# A helical minibinder against a fungal kinase-domain protein

A tryptophan near the target's C terminus lay at one edge of the binding site, alongside a stretch of largely nonpolar helical surface. The target was a protein kinase domain-containing protein from leotiomyceta, and the sequence may represent only one domain of it. The binder was a 65-residue helical miniprotein.

Target sequence: MCLAERFWVISALSPEVMLKADWSYPVDIWNVGVMVWDLFEGRHLFYGNDPDGKGYSTRAHLAEVMGILGPPPLNMLQRGKRSHEFFTGDGKWKQDIEIPAGVSLELSEEMLEGTNKEMFIAFMRGMLQWRPEDRKTAKDLLQDPWLNG

Starting binder: SSQEKEYKEYLKKLEKELEREEKNPNGDEEYIIFLKLLIVLIKFVLKRWEERRKEREEKEKEKKQ

Co-folded model of the target and the binder:
Amino acid sequence: MCLAERFWVISALSPEVMLKADWSYPVDIWNVGVMVWDLFEGRHLFYGNDPDGKGYSTRAHLAEVMGILGPPPLNMLQRGKRSHEFFTGDGKWKQDIEIPAGVSLELSEEMLEGTNKEMFIAFMRGMLQWRPEDRKTAKDLLQDPWLNG
Amino acid sequence: SSQEKEYKEYLKKLEKELEREEKNPNGDEEYIIFLKLLIVLIKFVLKRWEERRKEREEKEKEKKQ
């Protein structure tokens, strides 16, 4: 059972949920990653505030993800029932808003340094991946150096 | 601090959910493992957040000296 249906009322939607692709427990790993970031940093990684001033939108949220992760793999887009609303058939962004430039997990983390920063960022990248299959499992995360160091 | 309080309340809900699922004869073992991960991780990140906050406060005190 996916925790997004029971516990994730915080609007940290995974890419596959936003694109209406089939999902499984890796959806919860994405949500865990966003939770860790938000709790540890004291601010959201993704806000989804649309530049049109009308609040949250899926296109704004996806644009923020693209700014941090880069473009999604084509085989990820092929799974989503809503992918055609946001991307062309060859994976190009088609929404009329800008992808944030000059952003990264590394630039967003300003207090940690050196190896501690590298371990934290690696831990976050293990969870924040476009494709669910690229995300670490719960078992893997329990063994992560940042969590155990 | 309101975000920290919110996650502490969430942690209590997760602990109650874990207890309920462990007593469920039809409990989903993968779900139980995931609840355990989430509980451990929230506790760990709250501790790390406190350490990071103290480092920020110490840097701020050094600038005022």
């Amino acid at each position: 059972m996916c925790l997004a249906e029971r516990f994730w009322v915080i609007s940290a939607l995974s890419p596959e949920v936003m694109l209406k692709a089939d999902w499984s427990y890796p959806v919860d790993i994405w949500n865990v990653g966003v939770m860790v970031w938000d709790l540890f940093e004291g601010r959201h990684l993704f806000y989804g505030n649309d530049p049109d001033g009308k609040g949250y939108s899926t296109r704004a949220h996806l644009a923020e993800v693209m700014g941090i992760l880069g473009p999604p793999p084509l085989n990820m887009l092929q799974r989503g029932k809503r992918s055609h609303e946001f991307f062309t058939g060859d994976g190009k962004w088609k929404q009329d808003i800008e992808i944030p430039a000059g952003v990264s997990l590394e630039l967003s983390e300003e207090m940690l340094e050196g190896t501690n920063k590298e371990m934290f960022i690696a831990f976050m990248r293990g969870m924040l991946q476009w494709r669910p299959e690229d995300r670490k499992t719960a078992k893997d995360l329990l063994q992560d150096p940042w969590l155990n160091g | 601090s309101s975000q920290e309080k919110e996650y502490k309340e969430y942690l209590k809900k997760l602990e109650k959910e874990l207890e309920r699922e462990e007593k469920n004869p039809n409990g989903d073992e993968e779900y139980i493992i995931f609840l355990k991960l989430l509980i451990v991780l929230i506790k760990f990140v709250l501790k790390r957040w406190e350490e990071r906050r103290k480092e920020r406060e110490e840097k701020e005190k050094e600038k005022k000296q």

Nothing was measured: the structures were computed, and each mutation's effect was inferred from the modelled interface. Every design was made from, and compared with, the best so far, called the working design.

## Around the two binder helices

The first design carried p.Asp28Leu + p.Leu46Ile. The binder's loop residue Asp28 had only grazed target Tyr25, while Leu46 lay against target Leu39. With these mutations, binding would probably have been untouched. The binder shifted, Leu28 met target Ala21 and Trp23, and Ile46 found no lasting partner. Gains around Trp23 may have offset contacts lost elsewhere, and neither mutation was kept.

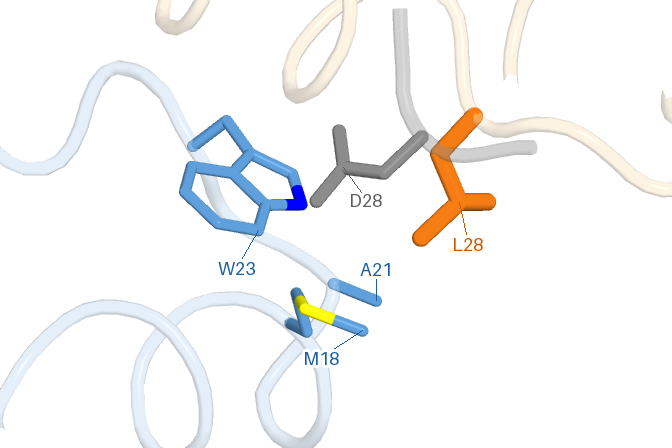
The binder's p.Asp28Leu near target Met18, Ala21 and Trp23, with the old binder laid onto the new pose (old side chain gray, new one orange, target residues blue). Here and below, any dashes link polar atoms that lie close in one sampled model; the description keeps to bonds found in a majority of the models.

Next, p.Glu17Lys reversed the charge of a first-helix residue that formed a salt bridge with target Arg6. The target was predicted to find this binder an unchanged partner. Lys17 made no steady contact and the pose moved, so the salt bridge seemed dispensable. The starting sequence stood.

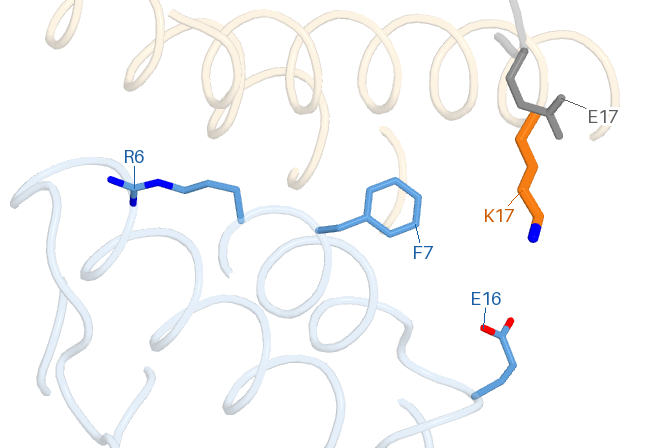
The binder's p.Glu17Lys, with target Arg6, Phe7 and Glu16.

In p.Glu30Asp + p.Phe44Pro, one mutation shortened a residue that brushed target Tyr25, and the other removed a ring resting on target Trp146 and Leu147. The resulting complex was likely no different in strength, and the pair was set aside. In a shifted pose, Asp30 still brushed Tyr25 and Pro44 kept Trp146 alone. Proline usually disturbs a helix, and the contacts did not explain this tolerance.

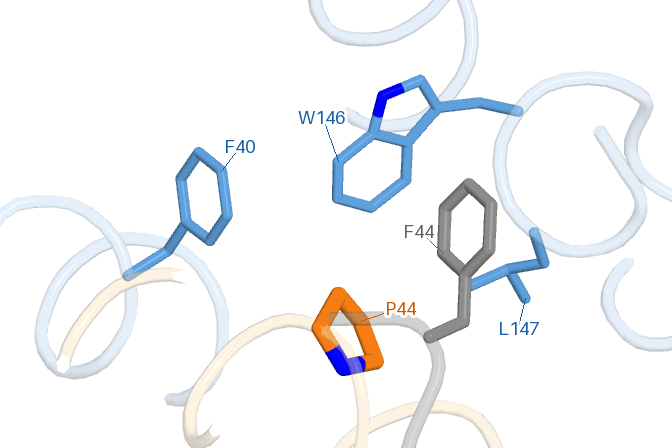
The binder's p.Phe44Pro, with target Phe40, Trp146 and Leu147.

The pair p.Gln3Phe + p.Tyr31Phe altered hydrogen-bonding residues. Gln3 had bonded to the backbone of target Asp38, and Tyr31 to target Arg6 while also touching Leu3. Following these mutations, the binder was expected to bind about as strongly as before. Phe3 settled on target Leu39 and Phe31 on Tyr25, so nonpolar packing may have stood in for the bonds. Neither was retained.

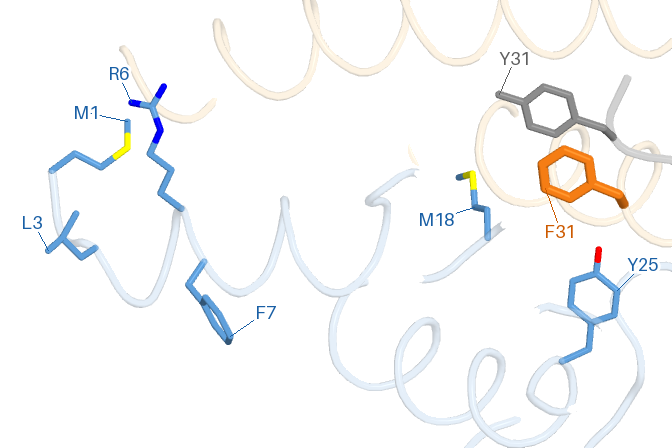
The binder's p.Tyr31Phe, with target residues including Leu3, Arg6 and Tyr25.

Larger rings came with p.Tyr10Trp + p.Leu41Trp. Tyr10 had leaned on target Phe7, and Leu41 had sat among target Val36, Phe123 and Leu147. It seemed that the pair left predicted affinity lower, and it was discarded. No reliable pose emerged. Crowding at the enclosed position 41 was plausible, although this design could not separate the two mutations.

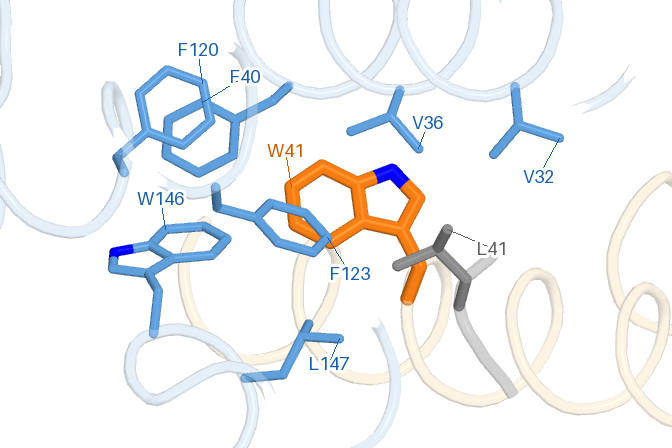
The binder's p.Leu41Trp, with target residues including Val36, Phe123 and Leu147.

Tryptophans also appeared in p.Tyr7Trp + p.Tyr31Trp. Tyr7 had covered target Met35 and Leu39, and Tyr31 had engaged Leu3 and Arg6. Had these been made, binding would probably have stayed level. As the binder repositioned, Trp7 added target Phe7 and Trp31 moved to Val27. Both sites apparently had room for bulk without rewarding it, and the starting sequence remained the working design.

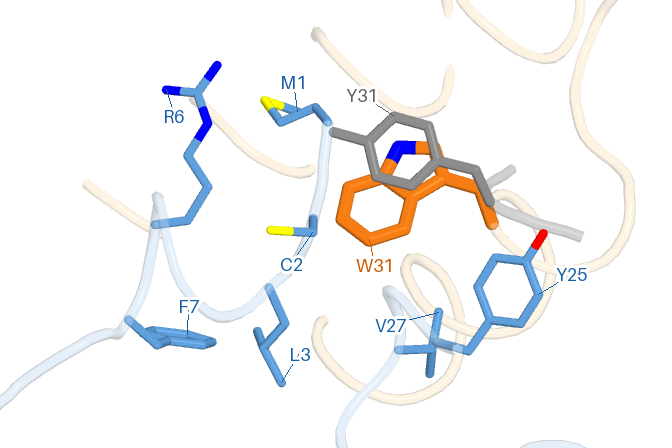
The binder's p.Tyr31Trp, with target residues including Leu3, Arg6, Tyr25 and Val27.

## The second helix and its flanks

The design p.Ile33Asp + p.Arg48Gln changed the second helix at both ends. Ile33 had no persistent target contact, and Arg48 lay on target Phe40. With this pair engineered in, the target was predicted to find the binder a far tighter partner, and this became the working design. Asp33 now packed against target Ala138 and Lys139, while Gln48 stayed on Phe40, joined by the binder's Phe44. An acid beside a lysine could have been electrostatically favorable, but no salt bridge was seen, and neither mutation was tested alone.

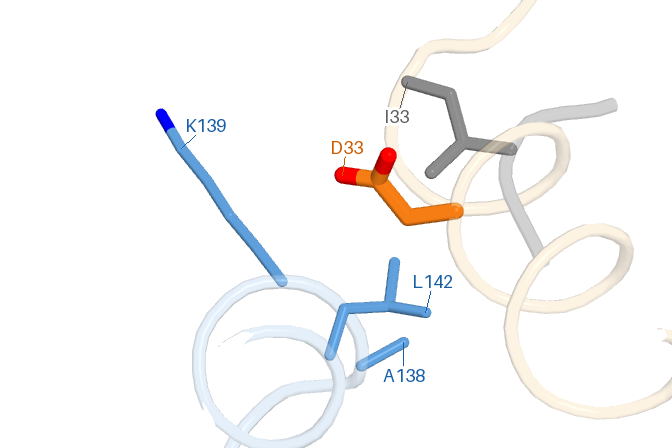
The binder's p.Ile33Asp, with target Ala138, Lys139 and Leu142.

Then came p.Glu17Arg + p.Leu41Pro. Glu17 by now had no regular partner, whereas Leu41 still touched target Val36, Phe123 and Leu147. This complex was likely looser than that of the working design, and the pair was dropped. Arg17 stayed free, Pro41 lost Phe123, and the binder's Phe44 and Gln48 left target Phe40. Because a positive charge at 17 had been tolerated earlier, a mid-helix proline was the likelier cause.

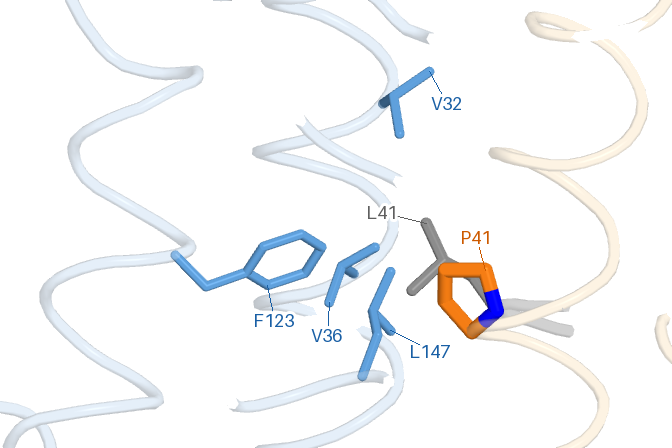
The binder's p.Leu41Pro, with target Val32, Val36, Phe123 and Leu147.

The mutation p.Tyr10Trp returned alone, again replacing the ring on target Phe7. Following it, the binder was modelled to bind about as strongly as before, so Tyr10 stayed. Trp10 reached target Trp8 and Met35 as well as Phe7, to no evident benefit. Although the background had changed, this pointed to Trp41 as the trouble in the earlier pairing.

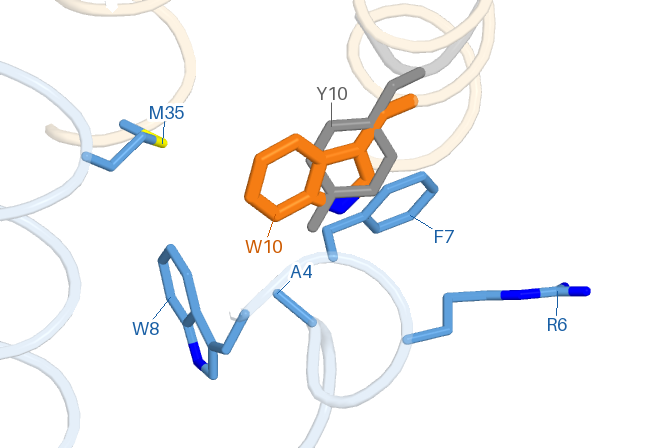
The binder's p.Tyr10Trp, with target residues including Phe7, Trp8 and Met35.

With p.Val45Ile, a residue resting on target Leu39 grew by one carbon. It seemed that this left predicted affinity higher, and Ile45 entered the working design. The longer side chain touched both Leu39 and Phe40 of the target, although the binder's Leu38 lost Met35. The added carbon probably filled nonpolar space that valine had left open.

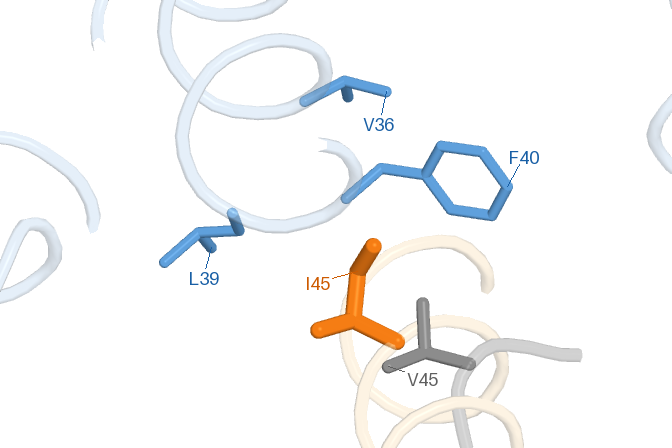
The binder's p.Val45Ile, with target Val36, Leu39 and Phe40.

## The start of the second helix

In p.Tyr31Asn + p.Phe34His, two aromatic residues became more polar. Tyr31 had been lying on target Tyr25, and Phe34 on target Asp28, Ile29 and Val32. Had this pair been made, binding would probably have been severely compromised, and it was rejected. The pose changed, Asn31 scarcely reached Tyr25, and His34 met Tyr25, Ile29 and Ala138 while leaving Asp28 and Val32. Reduced nonpolar cover was a likely cause, though the share of each mutation was unknown.

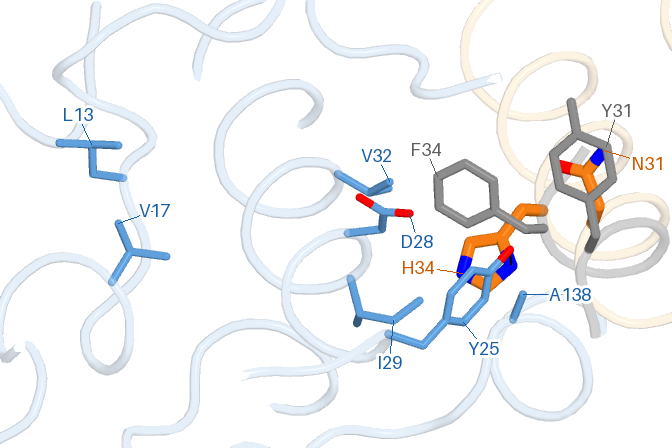
The binder's p.Tyr31Asn + p.Phe34His, with target residues including Tyr25, Asp28, Ile29, Val32 and Ala138.

The pair p.Tyr31Asp + p.Leu37Ile again replaced the ring on target Tyr25, and reshaped a leucine nestled against target Ala138, Leu141 and Leu142. The target was expected to find this binder a looser partner, so the working design stood. Ile37 kept the leucine's neighbors, but Asp31 hardly met Tyr25. Designs with Phe or Trp at 31 had held level and those with Asn or Asp had not, suggesting that a ring mattered there. A cost from isoleucine's branching remained possible.

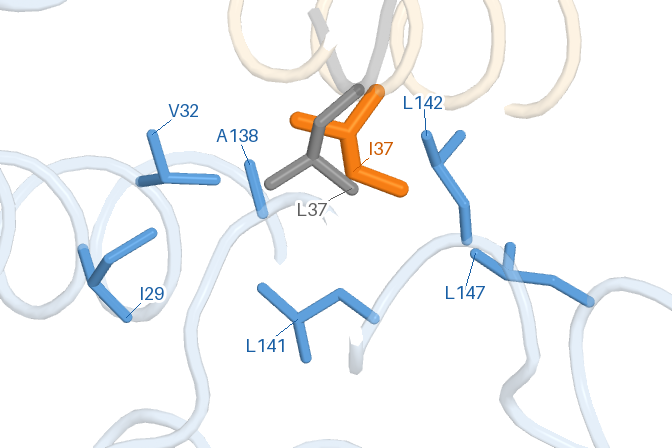
The binder's p.Leu37Ile, with target residues including Ala138, Leu141 and Leu142.

Two aspartates were introduced by p.Glu6Asp + p.Lys36Asp. Glu6 had no stable target contact, and Lys36 lay against target Leu142. The complex was likely no tighter or looser, and neither mutation was adopted. Asp6 remained free and Asp36 still touched Leu142, so this contact seemed indifferent to the sign of the charge.

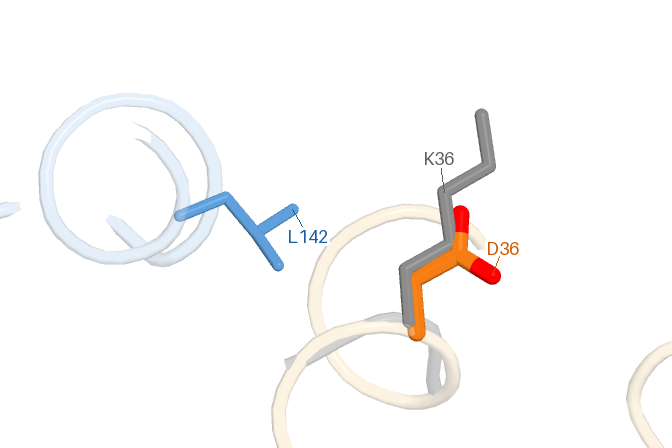
The binder's p.Lys36Asp, with target Leu142.

## The rim near target Phe40

The single mutation p.Arg52Met replaced an arginine that hydrogen-bonded to the backbone of target Phe40 and packed against Met111. Following it, the binder was predicted to bind more weakly, and Arg52 was retained. Met52 held no steady contact, the pose slid, and the binder's Ile45 and Gln48 both lost Phe40. Methionine cannot donate a side-chain hydrogen bond, which suggested that arginine's bond had anchored this end of the helix.

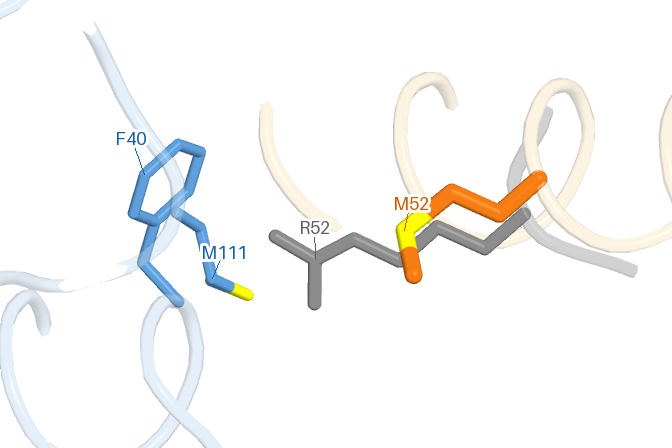
The binder's p.Arg52Met, with target Phe40 and Met111.

The same arginine, with its hold on Phe40 and Met111, was replaced in p.Gln3Leu + p.Arg52Trp, along with a glutamine that merely skimmed target Leu39. It seemed that the pair left predicted affinity lower, and it was not carried forward. The binder's Leu3 remained marginal. Trp52 packed on Phe40 and Met111 without the backbone bond, and the binder's Phe44 and Ile45 lost Phe40. As with methionine, nonpolar character apparently could not replace the bond.

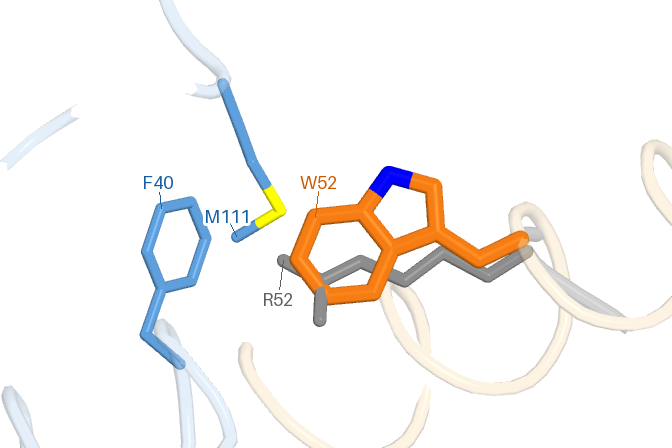
The binder's p.Arg52Trp, with target Phe40 and Met111.

## The middle of the interface

Both side chains shrank in p.Tyr7Leu + p.Leu41Ala. Tyr7 had been touching target Phe7 and Leu39, and Leu41 target Val36, Phe123 and Leu147. With these mutations, binding would probably have been improved, and both joined the working design. Leu7 kept the same partners, while Ala41 only just reached Val36 and Leu147. In the shifted pose, the binder's Leu37, Leu38 and Val40 gained target Val32, Met35 and Leu142, respectively. Small, helix-favoring alanine may have let the helix seat better, where tryptophan would crowd it and proline distort it, but Leu7 could equally have contributed.

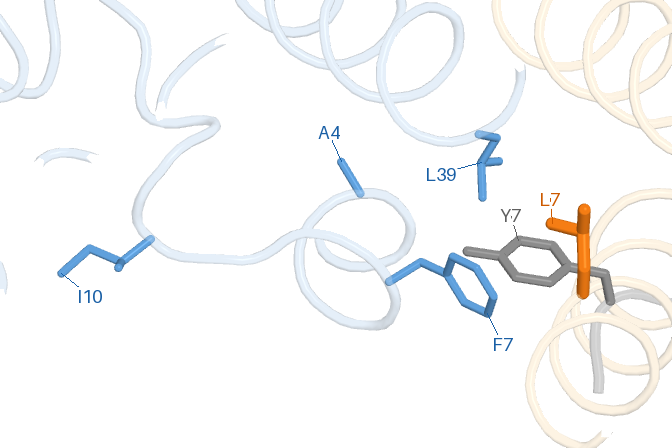
The binder's p.Tyr7Leu, with target Ala4, Phe7, Ile10 and Leu39.

The mutation p.Leu37Phe enlarged the residue held by target Val32, Ala138, Leu141 and Leu142. The target was predicted to find this binder an essentially unchanged partner, so Leu37 stayed. The ring also reached target Phe123, Met127 and Leu147, but the binder's Asp33 lost Ala138 and Lys139, and its Val40 lost Leu147. Deeper packing may have been offset by those losses.

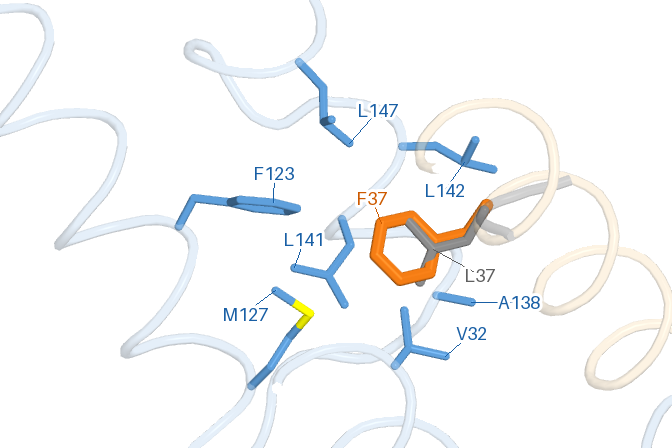
The binder's p.Leu37Phe, with target Val32, Phe123, Met127, Ala138, Leu141, Leu142 and Leu147.

With p.Leu37Gln, a polar amide replaced the leucine in that same pocket. The complex was likely far looser than with the working design, and the mutation was rejected. No trustworthy pose was obtained. Given that phenylalanine had been tolerated, the probable problem was burying a polar group among nonpolar side chains.

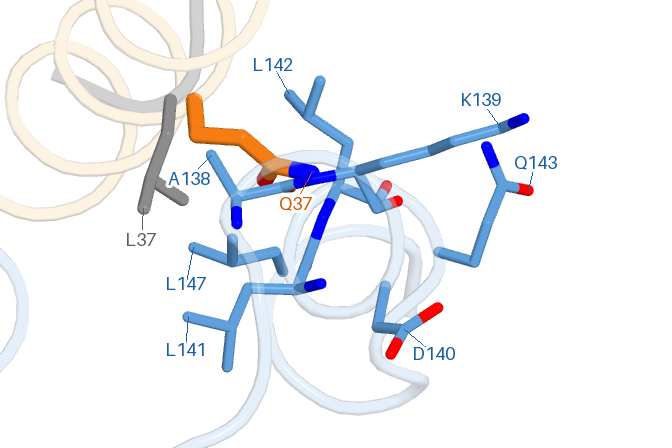
The binder's p.Leu37Gln laid onto the earlier design's pose, with target residues including Ala138, Leu141, Leu142 and Leu147.

## What the target wanted from a binder

The best design carried p.Tyr7Leu + p.Ile33Asp + p.Leu41Ala + p.Val45Ile + p.Arg48Gln. It had a confidently modelled interface and was predicted to bind far better than the start.

Final binder: SSQEKELKEYLKKLEKELEREEKNPNGDEEYIDFLKLLIVAIKFILKQWEERRKEREEKEKEKKQ

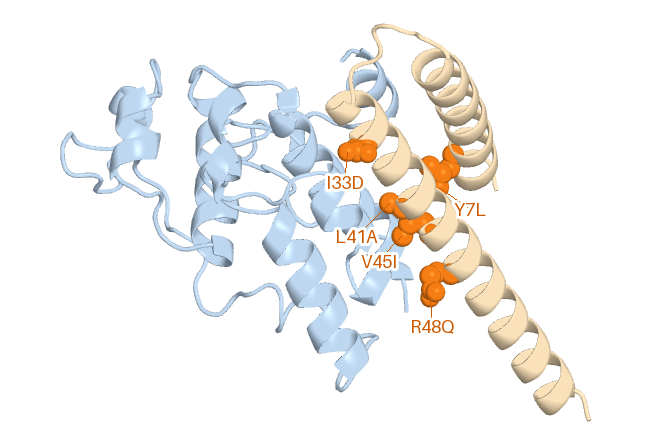
The whole final complex, with the target pale blue, the binder pale orange and side chains that differ from the start as orange spheres.

The predictions favored a nonpolar face along the binder's second helix. Position 37 needed a hydrophobic side chain, leucine or phenylalanine, for the pocket around target Val32, Ala138, Leu141 and Leu142. Isoleucine suited position 45, against target Leu39 and Phe40. Rings at 31 and 34 appeared to suit target Tyr25 and Val32, though the evidence came from paired mutations. The binder's Leu38, Val40, Phe44 and Trp49 completed this face, with Leu7 and Tyr10 covering target Phe7 from the first helix.

At the edges, the predictions favored arginine at 52, bonded to the backbone of target Phe40, and Asp33 beside target Lys139 in combination with Gln48. Alanine at 41 was likewise favored as part of a pair, with Leu7. They argued against glutamine at 37 and methionine at 52 and, less directly, against tryptophan at 52, small polar residues at 31, histidine at 34, and tryptophan or proline at 41. Larger rings at 7, 10 and 37 added contacts but no predicted affinity.